# A nanobody interface on the bacterial ATP synthase epsilon chain

The starting design was a nanobody (VHH) modeled against the epsilon chain of bacterial ATP synthase, where it lay across a surface formed mainly by beta strands.

Target sequence: MAEAKKTIHLELITPSEIAIHRDVYSIIAPGIDGYLGILPGHTNLITSLKPGKLILKFGEEEKVLRIGSGYLEVTPAQVILLTEFVKVSEEEREEMEKWAIEYEPHE

Starting nanobody: QWQLVESGGGLVQAGGSLRLSCTASGFTISGAYLGWYRQTAGNEREWVAFINIGGNAVYADSVKGRFTISRDNAKNTVYLQMNSLKPEDTAVYYCAAFDTAERRFSWGQGTPVTVSS

A model of the two together, with the target as the first chain:
């Protein structure tokens, strides 16, 4: 059960732009039936999301985002999250925009 | 240019059925995730259903068992079959398309559905 640190590639898409395109250690998402925890190696999953918090962990930090209703698909290669919007606290907005699109996940 | 056009809305009595269609132009739906939303006046749009590229679908709890989303890639069209309609289903229905490879999203113009008691 103890494993080397692995990542999940996240593609989060909103109507106006790609909000997030990067690797993370874990994803906590507001599923229709309650919060879902996605870790590397998670089984395949397709489900709906309700408005709520999306929590992304990388390194020693967490990013907490508010998202709208949407769709979550987990595959061995990536997690696809389609949602109406992503909102962050005003304090984190500039850092989040830099963080969300700095990495090239297919290097 | 992406365009989505909904049709099939109208007035129907409770317990009845309608089939909504949404035809895309400017792109092919075969590479897109597709969905339906609905909206009543003064409220936020409510998600109804999504269907992935491979045809797997998910639904909001309020419509499970009554609504079916499907896609016909040859006709470039997504459908929403709405059965056992309730007055609470009255709304403007919008289709949506998400292309994850092109990172694009589009809404249709909406088609009104009214369910009378």
């Amino acid at each position: 059960m103890a494993e080397a640190k692995k990542t999940i590639h996240l593609e989060l898409i909103t109507p106006s732009e790609i909000a997030i395109h990067r690797d993370v250690y874990s994803i906590i998402a507001p599923g229709i039936d309650g919060y879902l925890g996605i870790l590397p190696g998670h089984t395949n999953l397709i489900t709906s999301l309700k408005p709520g918090k999306l929590i992304l962990k990388f390194g020693e930090e967490e990013k907490v985002l508010r998202i709208g209703s949407g769709y979550l698909e987990v595959t061995p290669a990536q997690v696809i999250l389609l949602t109406e919007f992503v909102k962050v606290s005003e304090e984190e907005r500039e850092e989040m925009e830099k963080w969300a699109i700095e990495y090239e996940p297919h290097e | 240019q992406w365009q989505l056009v909904e049709s099939g809305g109208g007035l129907v009595q409770a317990g009845g059925s309608l089939r909504l269609s949404c035809t895309a132009s400017g792109f092919t739906i075969s590479g897109a995730y597709l969905g339906w939303y609905r909206q009543t006046a003064g409220n936020e749009r409510e998600w109804v259903a999504f269907i992935n590229i491979g045809g797997n679908a998910v639904y909001a709890d309020s419509v499970k068992g009554r609504f079916t989303i499907s896609r016909d890639n040859a006709k470039n069209t997504v459908y929403l079959q709405m059965n056992s309609l309730k007055p609470e289903d009255t709304a403007v229905y919008y289709c949506a398309a998400f292309d994850t490879a092109e990172r694009r999203f589009s809404w249709g113009q909406g088609t009104p559905v009214t369910v009378s008691s």

All structures and effects on binding were computed, and none was tested experimentally. Residues are numbered sequentially along each chain, without an antibody numbering scheme.

In CDR1, Y33 rested against target Y71, E73, I80 and L82 and hydrogen-bonded to E73. In CDR2, F50 covered target G70 and Y71, N56 met I46, and V58 spanned I46, T47, S48 and Y71. Framework Y37 touched target E84, and W47 touched S48 and S69. CDR3 placed F98 on target L82, T100 on I13 and F105 on T14 and P15, while R103 formed a salt bridge with target E11 and a hydrogen bond with H21.

## The binder loops around target Y71

For the F50L variant, expected binding was on par with that of the starting design, which remained the current lead. Leucine kept the contact with target Y71 but lost G70, and binder N52 gained a hydrogen bond to target E73. An aromatic ring at position 50 appeared dispensable.

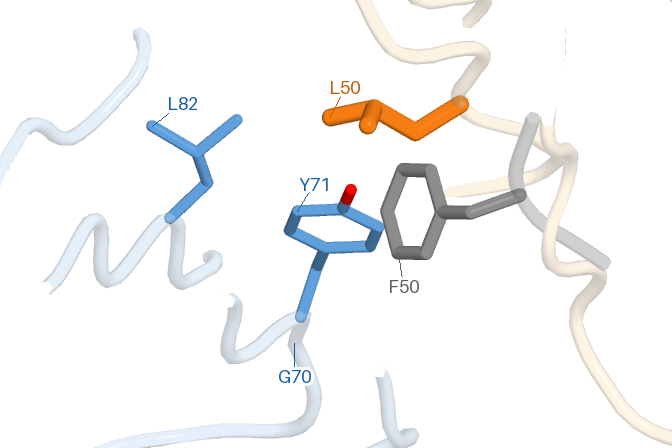
F50L, with the old side chain in gray, the new one in orange and target G70, Y71 and L82 in blue. The close-ups each come from a single predicted structure, whose polar contacts are dashed; the description keeps to bonds found in a majority of the models.

Under Y33K+F50L, the interface was predicted to become far weaker. The candidate could not be placed reliably on the target. Since F50L alone was tolerated, Y33K was the likely cause: lysine could in principle pair with target E73, but lacks a ring to cover the hydrophobic residues around it.

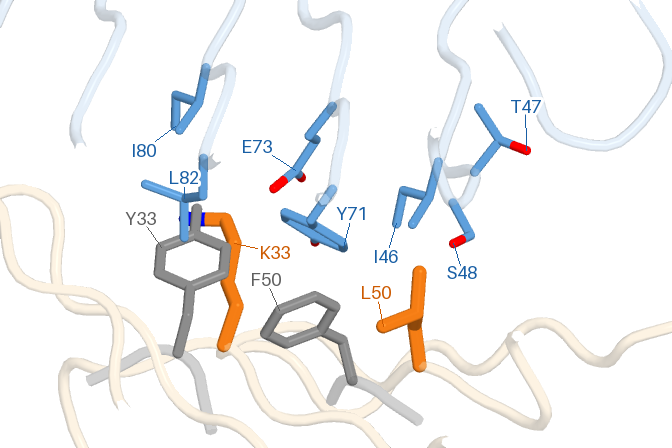
Y33K+F50L, with target I46, Y71, E73, I80 and L82.

Modeled binding after V58S+T100E moved sharply downward, and no dependable pose emerged. Serine shortened a hydrophobic side chain that had reached target I46 and Y71, while glutamate put a charge where threonine had met target I13. Either could have been costly.

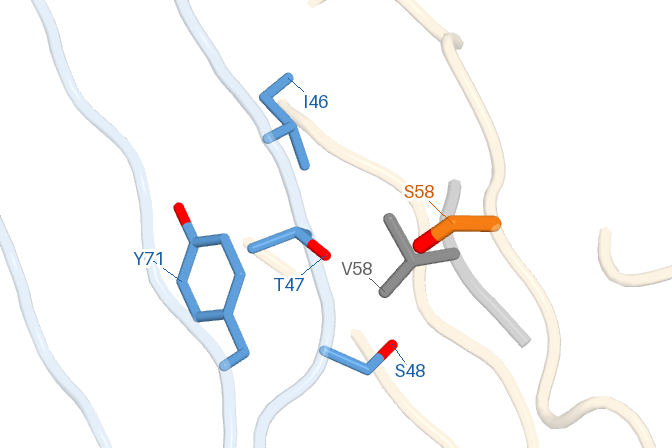
V58S, with target I46, T47, S48 and Y71.

## Contacts near target E11 and E73

The I53P+F98Y variant was expected to bind more strongly than the starting design and became the current lead. Binder position 53 had no stable target contact before or after. The CDR3 ring at 98 exchanged target L82 for I13 and hydrogen-bonded to E11, a plausible benefit of the added hydroxyl, although proline may also have helped by stiffening CDR2. Binder W47 gained a backbone hydrogen bond to target E84 and Y37 reached P15, while V58 lost target I46 and R103 lost its hydrogen bond to H21.

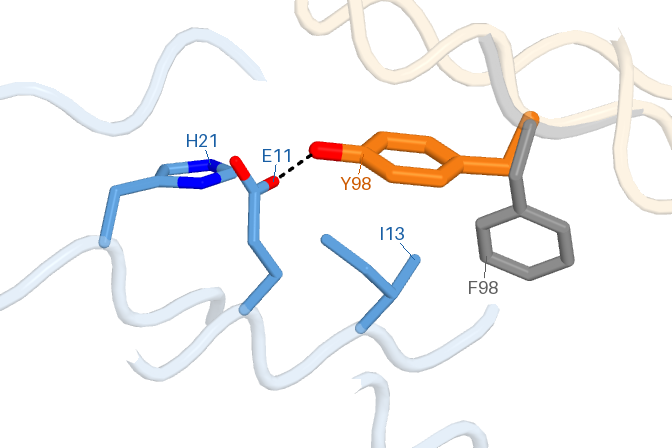
F98Y, with the old binder laid onto the new pose beside target E11, I13 and H21.

Under N52R, the computed interface became far weaker. In the current lead, this CDR2 asparagine hydrogen-bonded to target E73. Arginine formed a salt bridge there and reached target I46, but the pose shifted and binder Y37 lost target P15. Complementary charge apparently did not compensate for the longer side chain.

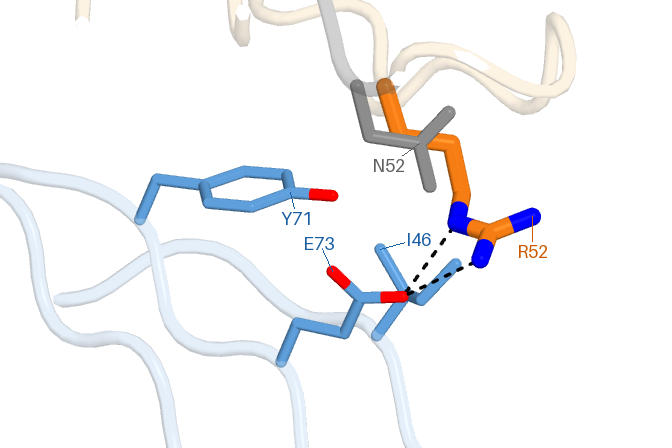
N52R, with target I46, Y71 and E73.

Predicted binding after V58Y+R104H fell well below that of the current lead. Tyrosine kept target Y71 but traded T47 and S48 for I46, and histidine lost the CDR3 arginine's contact with target E107. The nanobody shifted, separating its Y33 from target Y71 and its W47 from E84. Crowding at 58 was a possible cause, but the mutations were not tested separately.

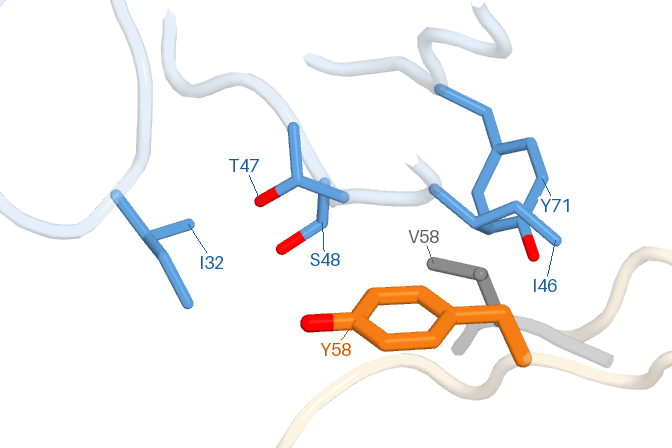
V58Y, with target I32, I46, T47, S48 and Y71.

For T100W+R103Q, binding was expected to be weaker. Threonine had only grazed the target, whereas tryptophan lay against its Q78 and I80. Glutamine touched target Y103 but gave up the arginine's salt bridges to E11 and E102 and its contact with H21. The lost interactions may have outweighed the added packing.

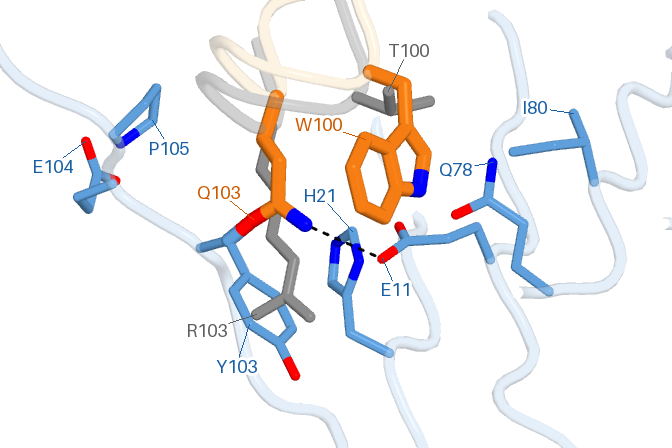
T100W+R103Q, with target E11, H21, Q78, I80 and Y103.

Under N52D+Y98L, the interface was predicted to weaken greatly, and the binding geometry was uncertain. Aspartate would bring a negative charge next to target E73, and leucine could not reproduce the tyrosine's hydrogen bond to target E11.

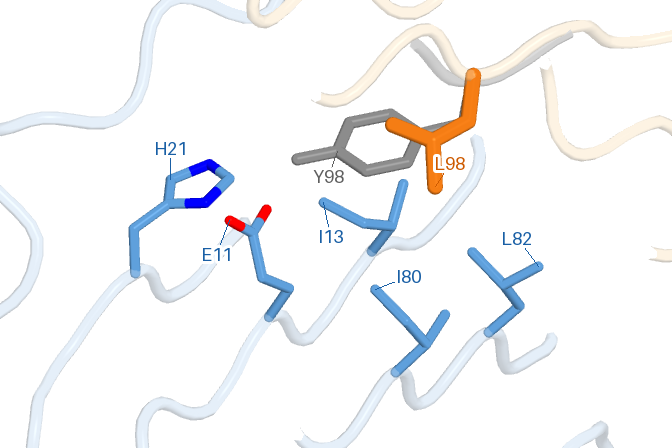
Y98L, with the variant laid onto the earlier design's pose beside target E11, I13, H21, I80 and L82.

Modeled binding after N56W+T100S moved downward. Tryptophan retained target I46 and added Y71, serine hydrogen-bonded to target Q78, and binder V58 lost target T47. These contacts, mostly gains, did not clearly explain the decline.

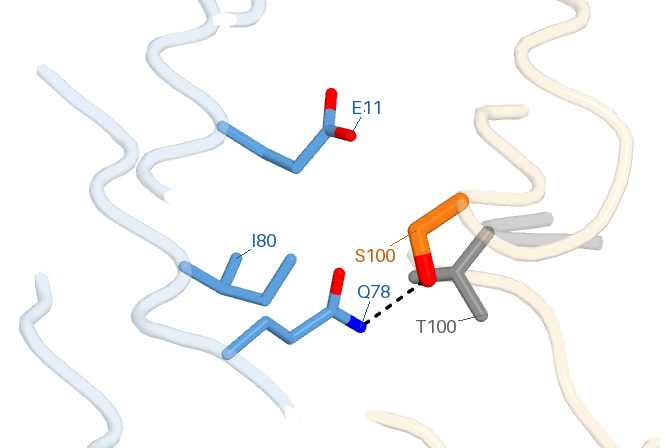
T100S, with target E11, Q78 and I80.

The N52W+Y98H variant was expected to bind far more weakly than the current lead and had no well-defined placement. Tryptophan replaced a compact partner of target E73 with a much larger one, while histidine may have been too short to reach target E11 as tyrosine had.

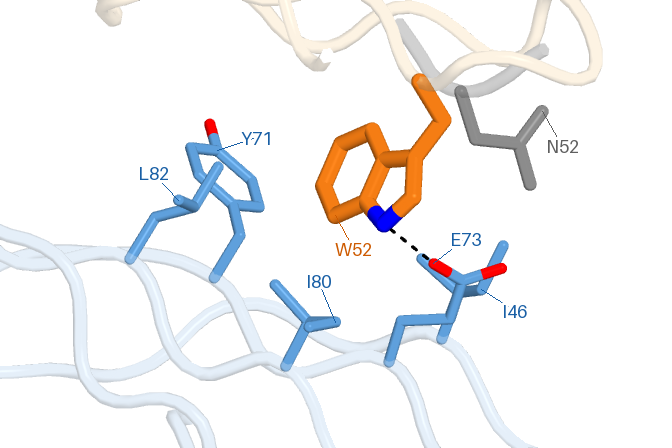
N52W, with target I46, Y71, E73, I80 and L82.

Under N52Y+R104S, the computed interface became far weaker, with no trustworthy pose. The mutations removed the binder side chains that had engaged target E73 and E107. Poor accommodation of a ring at 52 would fit the result for the bulky N52R, though serine may have contributed.

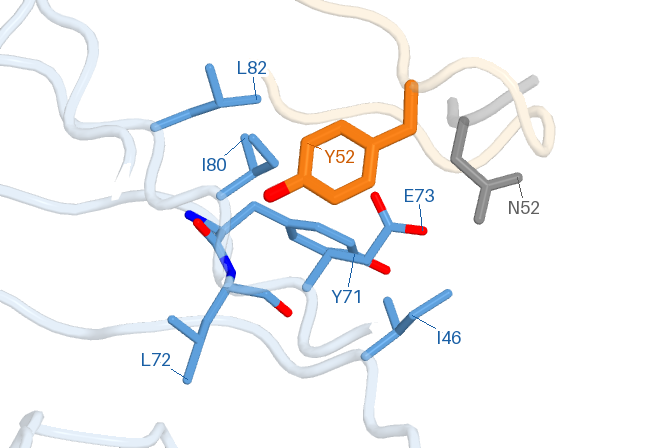
N52Y, with target I46, Y71, L72, E73, I80 and L82.

## Target E73 and the flanks at S48 and P15

Predicted binding after V58S+F105Y fell below that of the current lead. Serine hydrogen-bonded to target S48 and kept Y71 but lost T47. The CDR3 tyrosine retained target I13 and P15 and added T14. Both candidates containing V58S fared worse, consistent with a preference for valine's hydrophobic surface, but neither isolated the mutation.

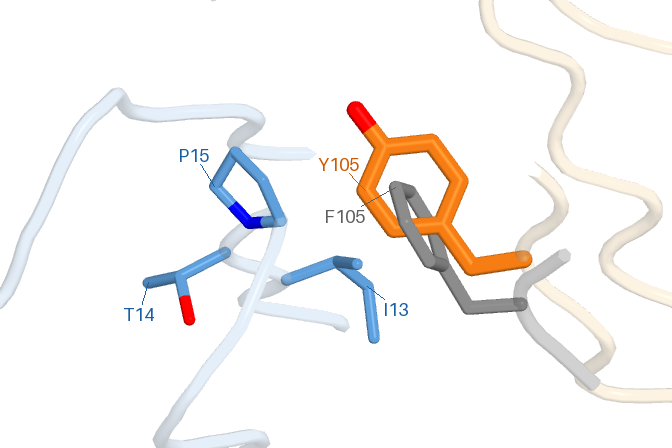
F105Y, with target I13, T14 and P15.

For N52H, expected binding was far weaker, and the nanobody's position was unresolved. Histidine can donate a hydrogen bond, so this single mutation suggested that the site beside target E73 depended on the size and geometry of asparagine as well as its polarity.

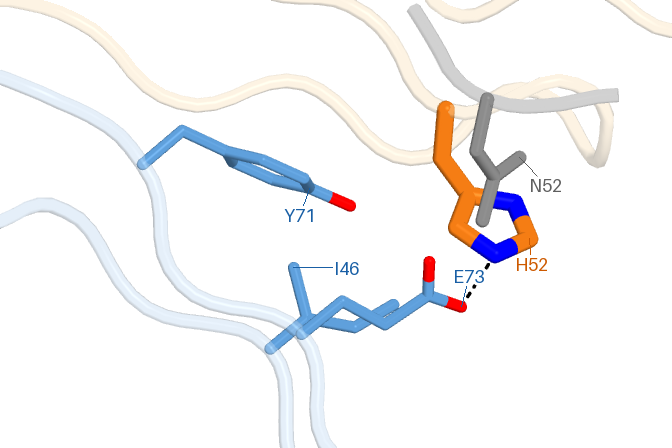
N52H, with target I46, Y71 and E73.

Under Y59N+F105L, the interface was predicted to become stronger, and this candidate became the current lead. CDR2 position 59 only brushed target S48 as either residue. Leucine at 105 stayed on target I13 but, in this model, lacked the phenylalanine's contact with P15. With no contact gained, the benefit had no evident explanation and could not be assigned to either mutation.

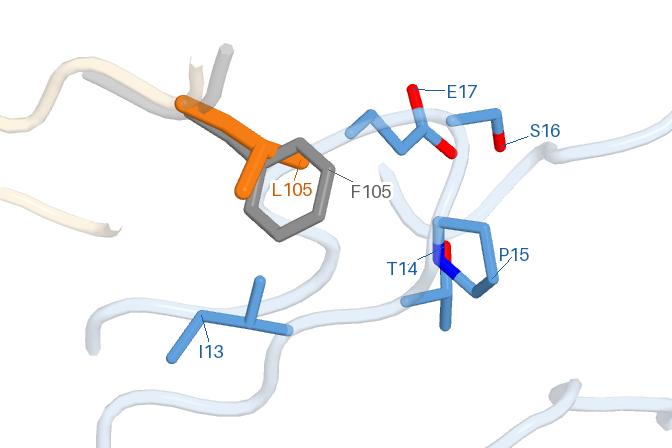
F105L, with target I13, T14, P15, S16 and E17.

## The strand surface from target Y71 to I13

Modeled binding after F50T moved upward, and the mutation was carried into the current lead. Threonine kept target Y71 and released L82, while binder R103 lost its salt bridge to target E11. These losses did not account for the improvement, although a smaller side chain may have let neighboring binder residues settle more comfortably around target Y71.

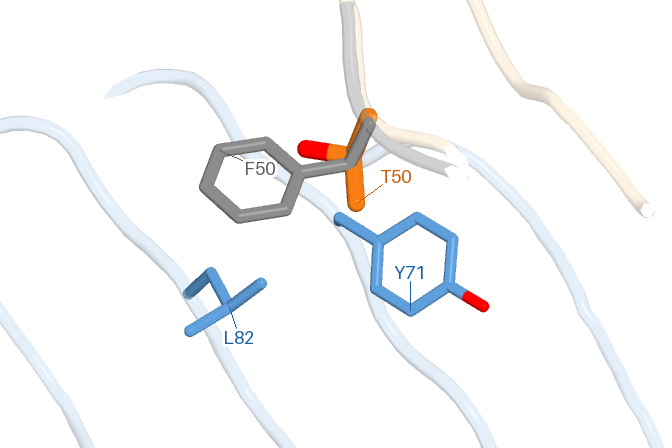
F50T, with target Y71 and L82.

For T50V+Y98M, expected binding was far weaker than that of the current lead. Valine met target Y71 and L82. Methionine also lay on L82, giving up the tyrosine's hydrogen bond to target E11 and its packing against I13 and I18. Binder T100 gained target I80, and W47 lost Y71. Every candidate that replaced Y98 fared far worse, suggesting that its contacts mattered, but each carried a second mutation.

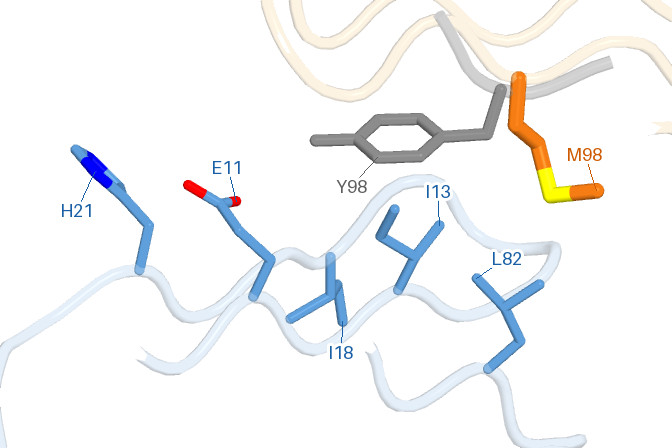
Y98M, with target E11, I13, I18, H21 and L82.

Under Y33F, the computed interface became neither stronger nor weaker, and the current lead kept its tyrosine. Phenylalanine preserved the packing against target Y71, E73 and I80 without the hydrogen bond to E73, and binder R103 regained its salt bridge to target E11. Alongside the lysine result, this suggested that the ring mattered more than the hydroxyl.

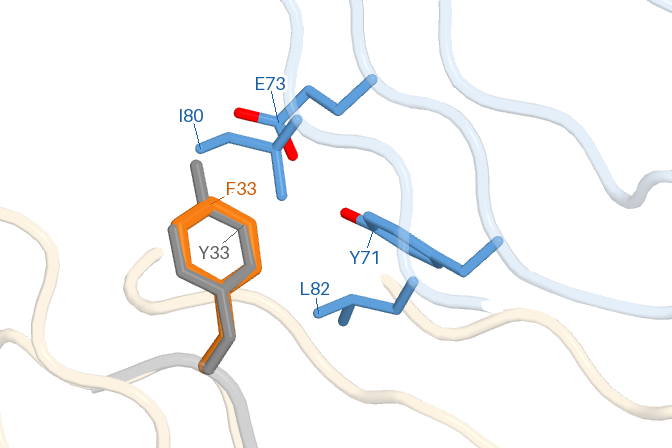
Y33F, with target Y71, E73, I80 and L82.

Predicted binding after L105S stayed about level, and the mutation was not retained. Leucine touched target I13 and P15 in the current lead, whereas serine made no lasting contact. Binder Y98 lost target I18, and framework W107 lost a hydrogen bond to the backbone of target P15. The return of the salt bridge from binder R103 to target E11 may have offset these losses, or position 105 may have contributed little.

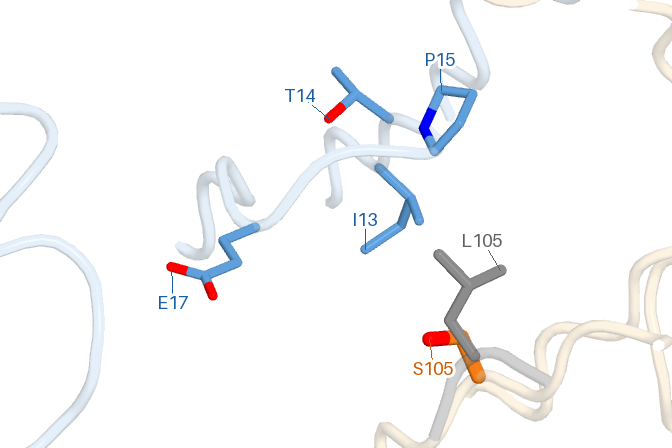
L105S, with target I13, T14, P15 and E17.

For T50Y, binding was expected to be weaker than that of the current lead. Tyrosine covered target Y71 and L82, binder Y33 also reached L82, and R103 paired again with target E11. However, binder W47 lost target Y71, Y98 lost I18, and W107 lost its hydrogen bond to P15. A ring at 50 appeared to disturb the surrounding fit, in line with the gain from F50T.

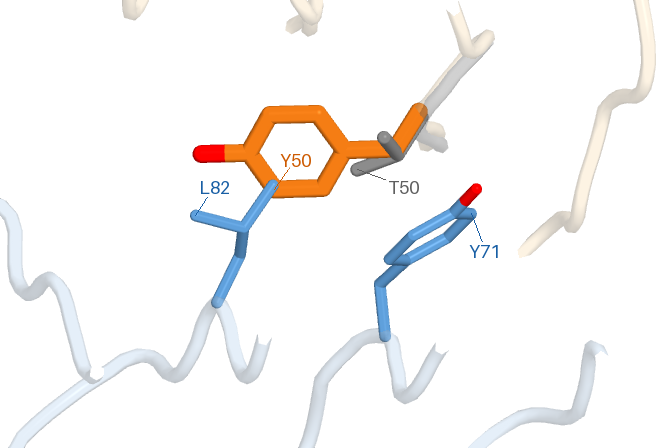
T50Y, with target Y71 and L82.

## The whole interface

The highest-ranked design carried F50T+I53P+Y59N+F98Y+F105L. It was predicted to bind far more strongly than the starting design, and its interface was modeled with confidence.

Final nanobody: QWQLVESGGGLVQAGGSLRLSCTASGFTISGAYLGWYRQTAGNEREWVATINPGGNAVNADSVKGRFTISRDNAKNTVYLQMNSLKPEDTAVYYCAAYDTAERRLSWGQGTPVTVSS

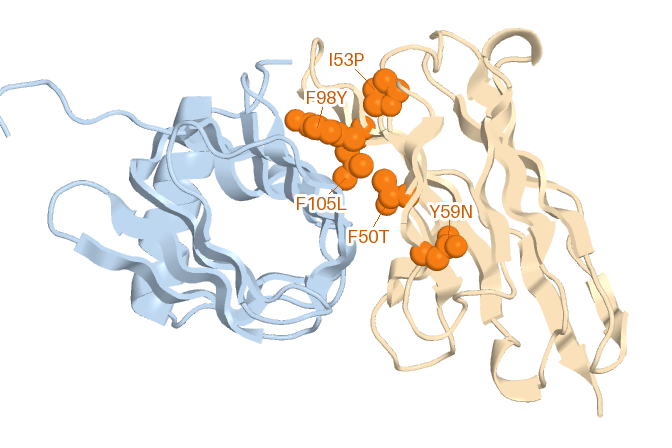
The final complex, with the target in pale blue, the binder in pale orange and the side chains that differ from the start as orange spheres.

Around target Y71 and E73, the predictions favored an aromatic ring at binder position 33, a small threonine at 50 and asparagine at 52 to hydrogen-bond with E73. A compact hydrophobic valine at 58 appeared to suit target T47, S48 and Y71. In CDR3, they favored tyrosine at 98, whose hydroxyl reached target E11 while its ring met I13 and I18. The evidence at 58 and 98 came from paired mutations, as did the case for keeping R103 beside target H21. Position 105 accepted either leucine or serine. The framework completed the interface, with W47 spanning target S48, S69, G70, Y71 and E84, and with Y37, R45 and W107 gathered around target P15.

The predictions disfavored larger or charged side chains at binder position 52, lysine at 33 and aromatic rings at 50, and, less certainly, serine or tyrosine at 58 and the loss of Y98. Added bulk often produced new contacts without improving predicted binding, so this surface appeared to favor a few well-placed rings with compact side chains between them.